# Side-chain replacements in a nanobody directed at a Spartinivicinus DUF2750 protein

The starting design was a 121-residue nanobody (VHH) that could not be placed reliably on its target, a DUF2750 domain-containing protein from Spartinivicinus. All structures were modeled, and every effect on binding was predicted rather than measured.

Target sequence: MQSPLSDDLATIITWPRLKRYCYFFEEAVSTNQVWALFRENWAIEQSNGYHIFPLWPNEAFTTICAVKQWQNFNPIQFNIKTVLGELIPILDNNLWFPSIFQTPFDRGTIINTQLLKDDLLDLM

Starting nanobody sequence: EVQLVESGGGLVQAGGSLRLSCAASGFLIFAFIMDWYRQAPGKQRVVVASISRGGSTDYSNSVKGRFTISRDNAKNTVYLQMNSLKPEDTAVYYCAARASGFVDDPNYIYWGQGTQVTVSS

Structure prediction before any mutation:
Amino acid sequence: MQSPLSDDLATIITWPRLKRYCYFFEEAVSTNQVWALFRENWAIEQSNGYHIFPLWPNEAFTTICAVKQWQNFNPIQFNIKTVLGELIPILDNNLWFPSIFQTPFDRGTIINTQLLKDDLLDLM
Amino acid sequence: EVQLVESGGGLVQAGGSLRLSCAASGFLIFAFIMDWYRQAPGKQRVVVASISRGGSTDYSNSVKGRFTISRDNAKNTVYLQMNSLKPEDTAVYYCAARASGFVDDPNYIYWGQGTQVTVSS
């Protein structure tokens, strides 16, 4: 049973970026879920000359970020096999960098795809 | 809150041994390259040992063969075993967590508070 907008959700979104980074990978491996936003195209943000592809650890954290330019975007789930075999090649082909667990109030950690792969595999 | 806390420093006679520990809280070290640096009085802070996420180690020439870095990701702790200590090893020793794949912060490093090691003749 999931509490709607639980105390955990409200607390976790206030965590420092590094703590949210570690939480993302633990949660993704534990649940076999990685989330993104999509409507006709993937949610992409440009920051400091990079195109970034936001990733979230669950649907709830993804949904709260479906705001402003992404207001009508839908959360989409990947399993880890799909992240490794399909998403990462797409990110590489487009020169998009994953952004790990941004919130409405703080940016995510922007990493290269090799680190995304390595961190997922290290916890599996 | 995020912390790296070193312990195990102190006064030791030349030829002796010390084991430093660096305990992380508020984050998990599995995601980082972990380093030990040292800073002698009036000198720049320099790296003495590094251990990659996969366990590969690297050492400065001044400590190679005498110091051993290790990590225990389950205990969220990194260690520095220091043997055959010399007076020139006297320094404040710092643990650090470093990331090499952060695109928007390619030189990311988070520092511990340091622990004093003093090697007497």
């Amino acid at each position: 049973m999931q509490s709607p907008l639980s105390d955990d959700l409200a607390t976790i979104i206030t965590w420092p970026r590094l703590k949210r980074y570690c939480y993302f990978f633990e949660e993704a491996v534990s649940t076999n879920q990685v989330w993104a936003l999509f409507r006709e195209n993937w949610a992409i943000e440009q920051s400091n000359g990079y195109h970034i592809f936001p990733l979230w650890p669950n649907e709830a954290f993804t949904t709260i970020c479906a705001v402003k330019q992404w207001q009508n975007f839908n959360p989409i789930q990947f399993n880890i096999k799909t992240v490794l075999g399909e998403l990462i090649p797409i990110l590489d082909n487009n020169l998009w960098f994953p952004s790990i667990f941004q919130t409405p109030f703080d940016r995510g950690t922007i990493i290269n795809t090799q680190l995304l792969k390595d961190d997922l595999l290290d916890l599996m | 809150e995020v912390q790296l806390v070193e312990s195990g420093g102190g006064l030791v006679q030349a030829g002796g041994s010390l084991r430093l520990s660096c305990a992380a809280s508020g984050f998990l070290i599995f995601a980082f390259i972990m380093d030990w640096y040292r800073q002698a009085p009036g000198k720049q802070r320099v790296v003495v040992a590094s251990i990659s996420r996969g366990g590969s180690t690297d050492y400065s020439n001044s400590v190679k063969g005498r110091f051993t870095i290790s990590r225990d990701n389950a205990k969220n702790t990194v260690y520095l075993q220091m043997n055959s200590l010399k007076p020139e090893d006297t320094a404040v020793y710092y643990c650090a967590a470093r990331a090499s794949g952060f695109v928007d912060d390619p030189n990311y490093i988070y520092w511990g508070q340091g622990t004093q090691v003093t090697v007497s003749s």

Residues were numbered sequentially along each chain, not by an antibody scheme. Each step altered the incumbent, the best design up to that point.

Step 1. Were the binder to take on glutamate in place of Asp104 in CDR3, the predicted result would be weaker binding. The replacement kept the negative charge and added one methylene group. Neither version had a dependable pose, so contacts could not explain the difference. The starting design remained the incumbent.

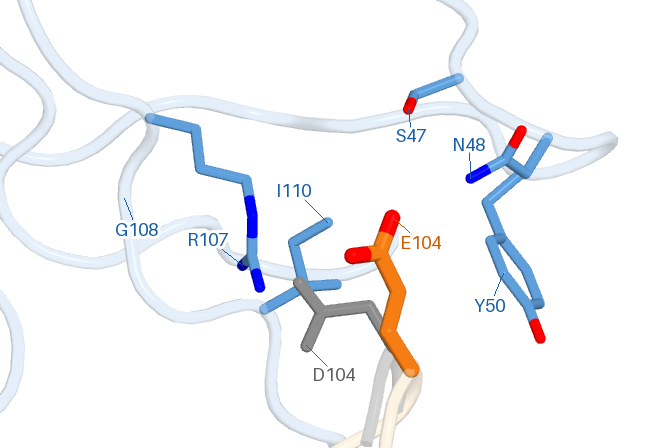
Glutamate (orange) in place of binder Asp104 (gray), with target residues including Tyr50, Arg107 and Ile110 in blue. Dashes in these pictures mark polar contacts in a single prediction; the discussion ignores those that don't recur across predictions.

Step 2. As for leucine in place of Ala31 in CDR1, the binder ended up with far better predicted binding. It now adopted a defined pose, with Leu31 resting against Asp119 on a target helix. The larger aliphatic side chain probably reached a surface that the methyl group of alanine could not. This variant became the incumbent.

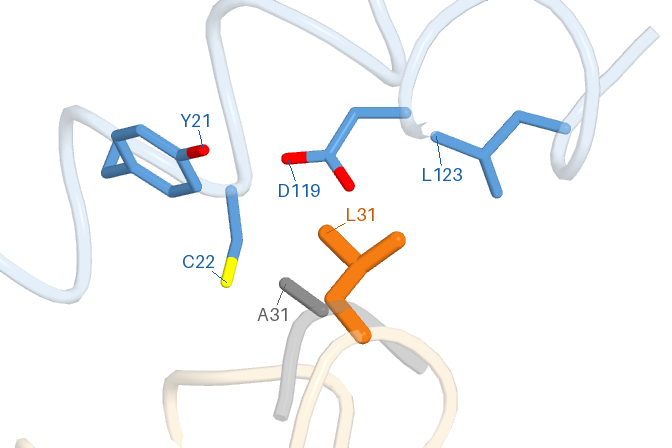
Leucine in place of binder Ala31, with target Tyr21, Cys22, Asp119 and Leu123.

Step 3. According to the prediction, the variant with histidine in place of Arg53 in CDR2 bound far worse than the incumbent. Arginine had formed salt bridges with target Asp119 and Asp122, whereas histidine offered only a hydrogen bond to Asp122. Elsewhere, binder Leu31 gained contact with target Cys22, and binder Val2 lost contact with target Lys19. Shorter and mostly uncharged, histidine was presumably a poor partner for this acidic helix face. Arg53 was retained.

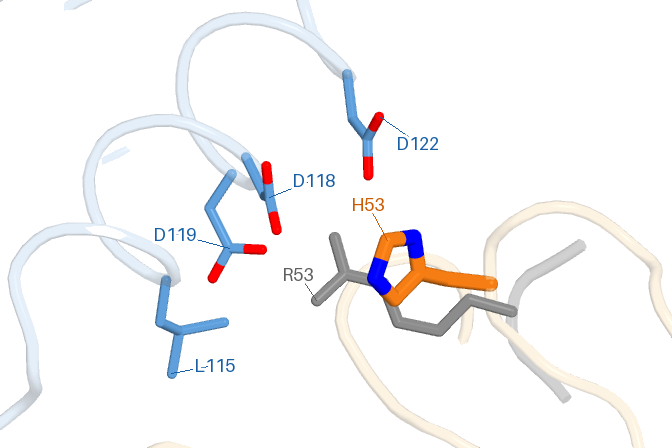
Histidine in place of binder Arg53, with target Leu115, Asp118, Asp119 and Asp122.

Step 4. With tyrosine in place of Phe30 in CDR1 and asparagine in place of both Gly101 and Asp104 in CDR3, the modeled association seemed to deteriorate sharply. In the incumbent, Phe30 lay against target Asp122, Gly101 shared a main-chain hydrogen bond with target Asn112, and Asp104 formed a salt bridge with target Arg107 while touching target Ile110. The variant had no reliable placement and was dropped. Neutralizing Asp104 may have contributed, but the three effects could not be separated.

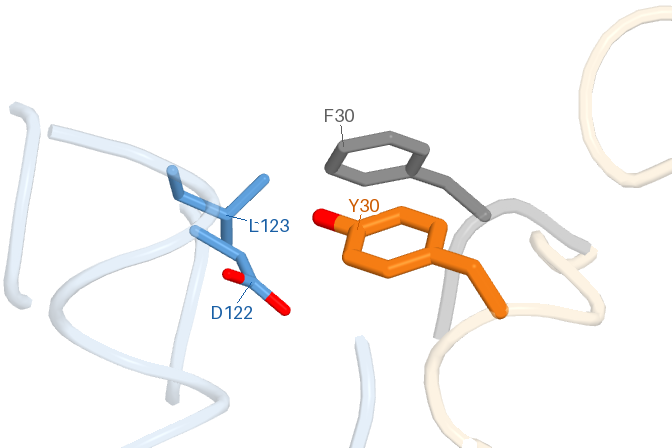
Tyrosine in place of binder Phe30, with target Asp122 and Leu123.

Step 5. Were the binder to carry arginine in place of Leu31 and asparagine in place of Arg53, a large loss of binding would be expected. The pair removed the leucine that lay against target Asp119 and the arginine that bridged target Asp119 and Asp122, and no trustworthy pose remained. A positive charge in CDR1 apparently could not make up for these losses. The incumbent stood.

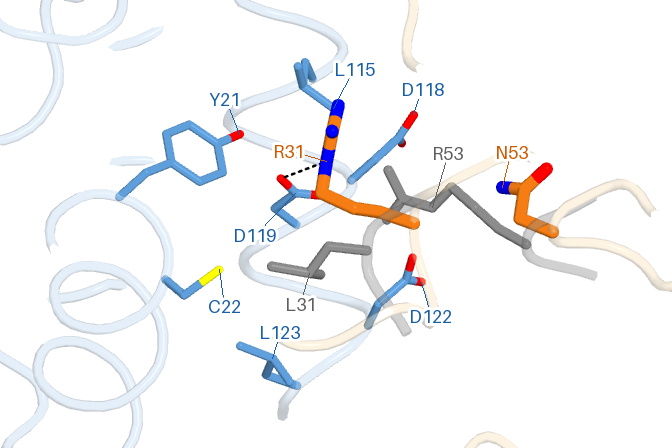
Arginine in place of binder Leu31 and asparagine in place of binder Arg53, with target residues including Tyr21, Asp119 and Asp122.

Step 6. As for lysine in place of both Leu28 and Phe30 in CDR1, together with tryptophan in place of Phe102 in CDR3, the binder ended up binding better in the model. Leu28 had touched target Cys22 and Glu26, while Lys28 kept only Glu26 and formed a salt bridge with it. Lys30 preserved the contact with target Asp122 and added a hydrogen bond to its backbone. Trp102, like phenylalanine, lay against target Tyr21, Thr109 and Ile111, but reached target Leu18 instead of Leu115.

Elsewhere, binder Asp104 and Asp105 gained salt bridges with target Arg17, binder Leu31 met target Tyr21, and binder Val2 left target Lys19. Lysines plausibly suited the acidic surface, and the broad indole ring the largely nonpolar patch between helix and strand, although none could be credited alone. All three entered the new incumbent.

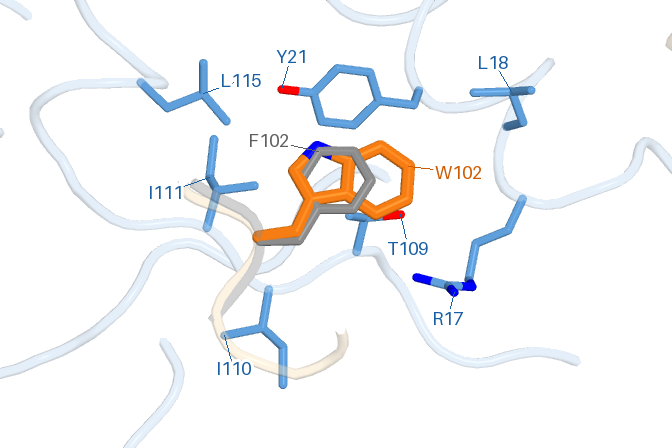
Tryptophan in place of binder Phe102, with target residues including Leu18, Tyr21, Thr109 and Ile111.

Step 7. According to the prediction, the variant with histidine in place of Gly101 and methionine in place of Val103 bound far worse than the incumbent. His101 lost the main-chain hydrogen bond with target Asn112 and only grazed target Ile110, Ile111 and Leu115. Met103 kept valine's packing against target Tyr50, Phe97, Ile110, Ile111 and Asn112 and its main-chain bond with Ile110, but its backbone no longer bonded to Tyr50. New contacts of binder Val2 with target Lys19 and binder Tyr108 with target Leu18 did not compensate. Added bulk at either position may have disturbed the close approach of the CDR3 backbone, and neither replacement was kept.

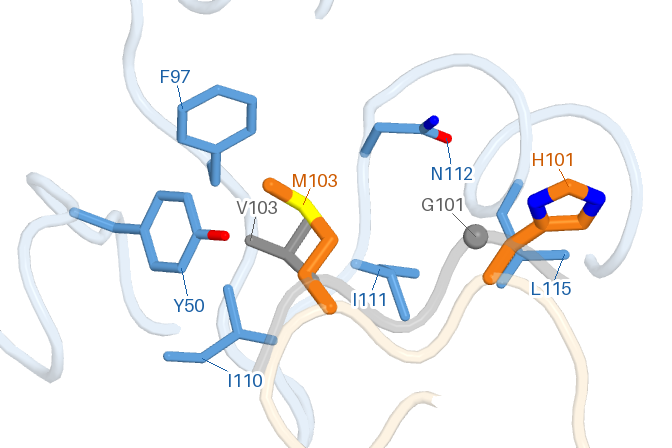
Histidine in place of binder Gly101 and methionine in place of binder Val103, with target residues including Tyr50, Ile110 and Asn112.

Step 8. With leucine back in place of Lys28 and phenylalanine in place of Tyr108 in CDR3, the computed association seemed to improve. Leu28 gave up the salt bridge but lay against target Cys22, Glu26 and Leu123. Phe108 settled against target Leu18, which tyrosine had only brushed. Binder Leu31 lost its contact with target Tyr21, and binder Asp105 its salt bridge with target Arg17. Better nonpolar packing probably outweighed these losses, though the share of each replacement was unresolved. Both were carried forward.

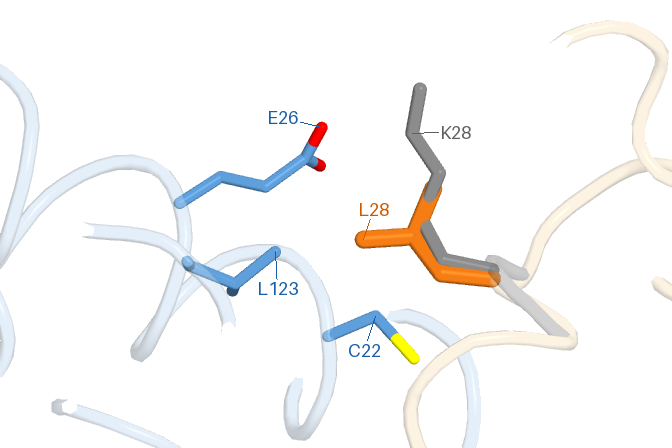
Leucine in place of binder Lys28, with target Cys22, Glu26 and Leu123.

Step 9. Were the binder to take on isoleucine in place of Val103, predicted binding would be essentially unchanged. Isoleucine touched the same target residues and kept the main-chain bond with target Ile110. The site appeared to accept one more carbon on a β-branched side chain without rewarding it. The incumbent kept valine.

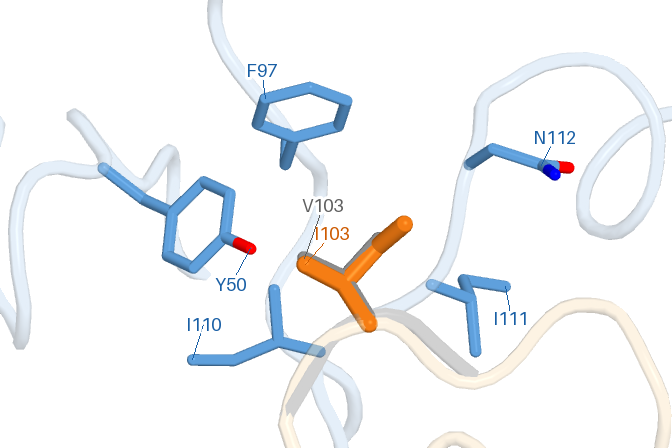
Isoleucine in place of binder Val103, with target Tyr50, Phe97, Ile110, Ile111 and Asn112.

Step 10. As for alanine in place of Leu28, asparagine in place of Leu31 and threonine in place of Asp104, the binder ended up with far worse predicted binding. Both leucines had touched target Leu123 and nearby helical residues. Asp104 had paired with target Arg17 and Arg107 and hydrogen-bonded to the backbone of target Ile110. The variant could not be positioned with confidence, perhaps because it shed nonpolar surface and charge at once. It was set aside.

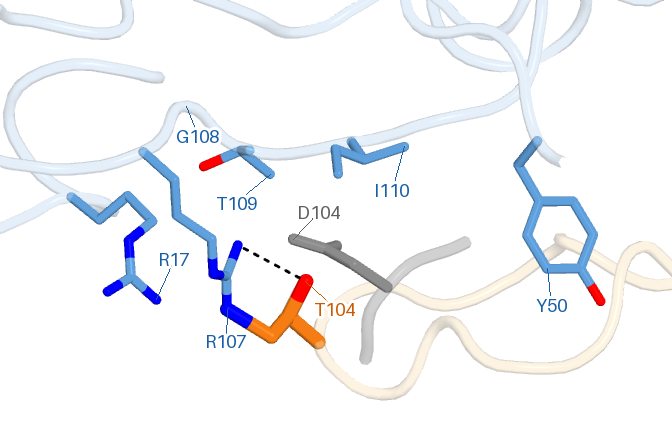
Threonine in place of binder Asp104, with target residues including Arg17, Arg107 and Ile110.

Step 11. According to the prediction, the variant with asparagine in place of Lys30, histidine in place of Trp102 and tryptophan in place of Asp104 bound far worse than the incumbent. Its pose was too uncertain to assign contacts. Possible causes included a shorter reach toward target Asp122, a smaller and more polar ring for the patch around target Tyr21, and the loss of the acid facing target Arg17 and Arg107. The incumbent was unchanged.

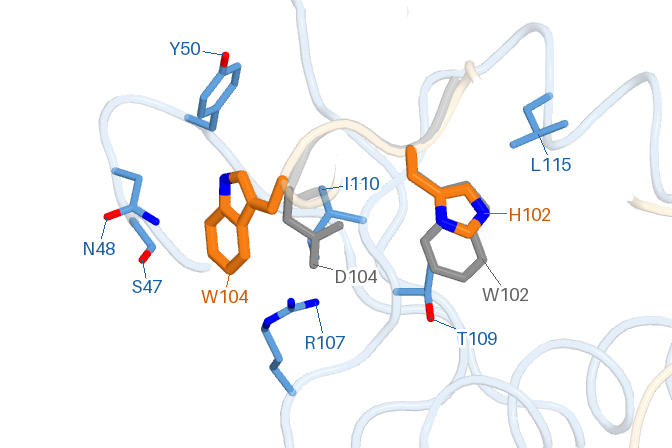
Histidine in place of binder Trp102 and tryptophan in place of binder Asp104, with target residues including Arg107, Thr109 and Ile110.

Step 12. With tyrosine in place of Val103, the modeled association seemed to deteriorate greatly. Tyrosine kept the main-chain bond and most of the packing but lost target Ile111, while binder Asp104 gained packing against target Arg107. These modest shifts did not fully explain so large an effect. A long, rigid ring may have fitted poorly where compact valine and isoleucine sat well. Valine stayed.

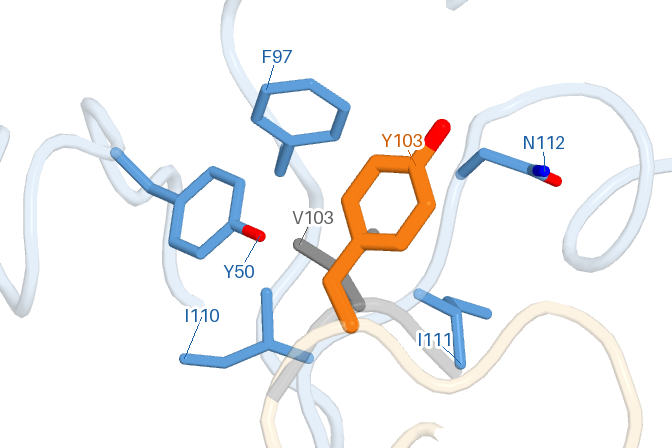
Tyrosine in place of binder Val103, with target Tyr50, Phe97, Ile110, Ile111 and Asn112.

Step 13. Were the binder to carry arginine in place of Lys30, no appreciable change in binding would be expected. Arginine kept the hydrogen bond to the backbone of target Asp122, formed a salt bridge with its side chain and touched target Leu123. The added ion pair brought no evident benefit, possibly because it was offset by the cost of displacing water. The incumbent kept lysine.

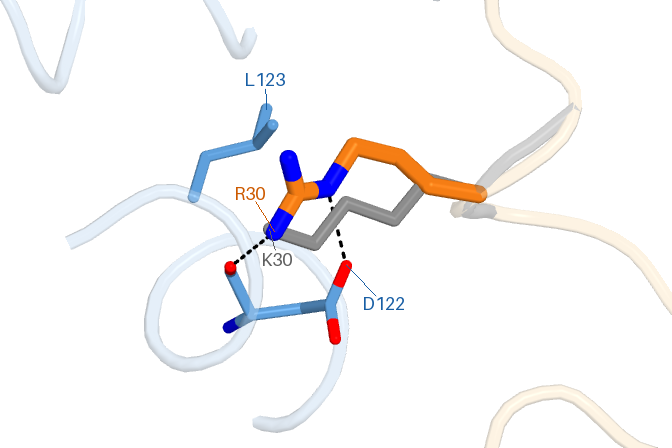
Arginine in place of binder Lys30, with target Asp122 and Leu123.

Step 14. As for tryptophan in place of Phe27 in CDR1, arginine in place of Leu31 and alanine in place of Val103, the binder ended up binding far worse in the model. Trp27 touched target Leu18 as phenylalanine had. Arg31 formed a salt bridge with target Asp119 and reached target Tyr21 and Phe25 but left Leu123, and Ala103 fell short of target Ile111 and Asn112. Binder Leu28 also lost target Cys22 and Leu123, and binder Arg53 lost its bridge to target Asp122. These scattered losses probably outweighed the new contacts, and the variant was dropped.

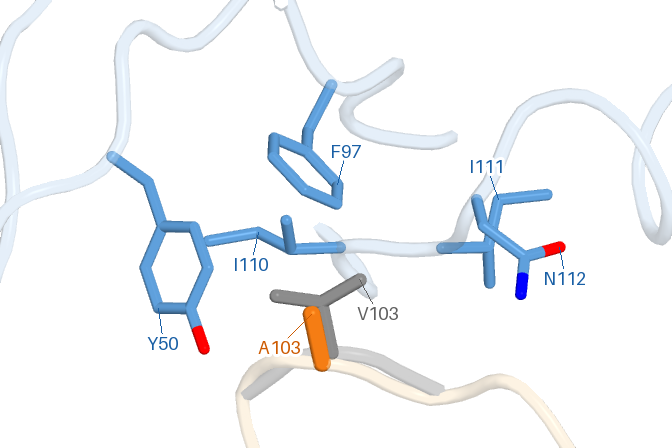
Alanine in place of binder Val103, with target Tyr50, Phe97, Ile110, Ile111 and Asn112.

Step 15. According to the prediction, the variant with arginine in place of Gly26 in CDR1 and glutamate in place of Asp104 bound far worse than the incumbent. Glycine had scarcely met target Lys19, whereas arginine pressed a like charge against it. Glu104 kept the bridge to target Arg107, hydrogen-bonded to target Ser47 and Asn48 and touched target Tyr50, but lost the bridge to target Arg17 and the bond to the backbone of target Ile110. Binder Val2 also left target Pro16. Charge repulsion and an overlong acid could both have contributed, and neither replacement was kept.

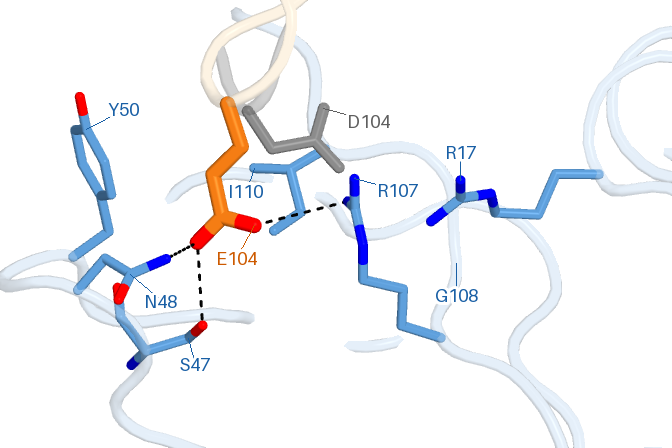
Glutamate in place of binder Asp104, with target residues including Arg17, Ser47, Asn48 and Arg107.

Step 16. With lysine in place of Arg53, the computed association seemed to hold. Lysine bridged target Asp119 but not Asp122, and binder Leu31 regained contact with target Tyr21. Set beside the histidine result, this suggested that a long, positively charged side chain mattered more than bridging both aspartates. The incumbent kept arginine.

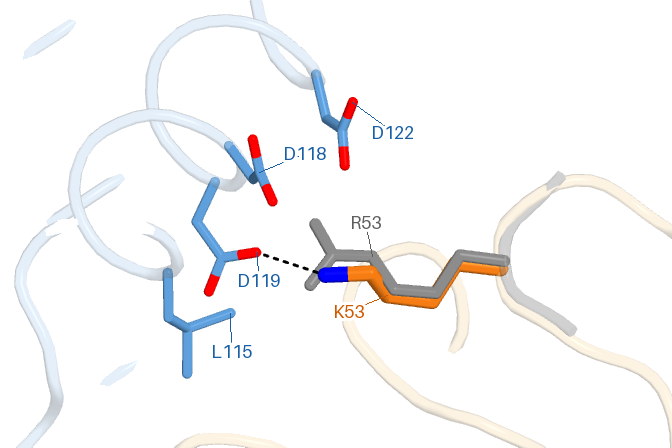
Lysine in place of binder Arg53, with target Leu115, Asp118, Asp119 and Asp122.

The best design overall was the incumbent from step 8, which differed from the start by Lys30, Leu31, Trp102 and Phe108. It was predicted to bind far better than the starting design, and its interface was modeled with confidence.

Final nanobody sequence: EVQLVESGGGLVQAGGSLRLSCAASGFLIKLFIMDWYRQAPGKQRVVVASISRGGSTDYSNSVKGRFTISRDNAKNTVYLQMNSLKPEDTAVYYCAARASGWVDDPNFIYWGQGTQVTVSS

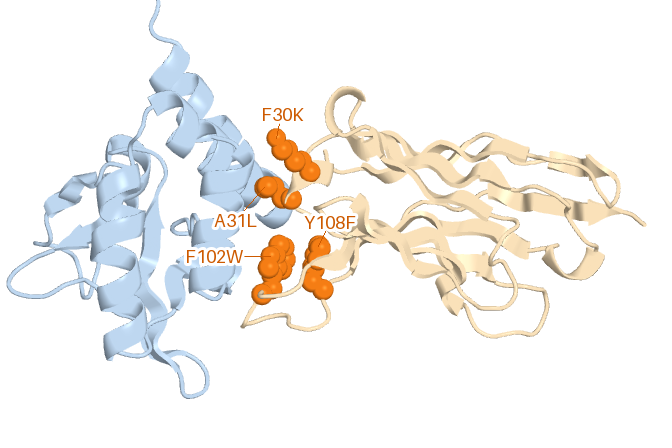
The final complex, with the target in pale blue, the binder in pale orange and the side chains that differ from the start as orange spheres.

Against the target's helices, the predictions favored a mix of nonpolar packing and positive charge. Single replacements supported leucine at binder position 31, against target Asp119 and Leu123, and arginine or lysine at position 53, facing the aspartates. Leucine at binder position 28 and lysine at 30 were supported only in combinations, with arginine serving about equally at 30. Target Leu18 was surrounded by binder Val2, Phe27, Phe32, Trp102, Phe108 and Tyr110, which suggested a preference for nonpolar, mostly aromatic partners there.

Along the target strand bearing Ile110, the predictions favored a CDR3 with glycine at 101, a large aromatic ring at 102, valine or isoleucine at 103, and aspartate at 104 to meet target Arg17 and Arg107. They disfavored histidine at binder position 53, tyrosine at 103 and glutamate at 104. On the weaker evidence of combined replacements, they also argued against enlarging binder Gly101, neutralizing binder Asp104, putting a polar side chain at position 31, or placing a positive charge beside target Lys19.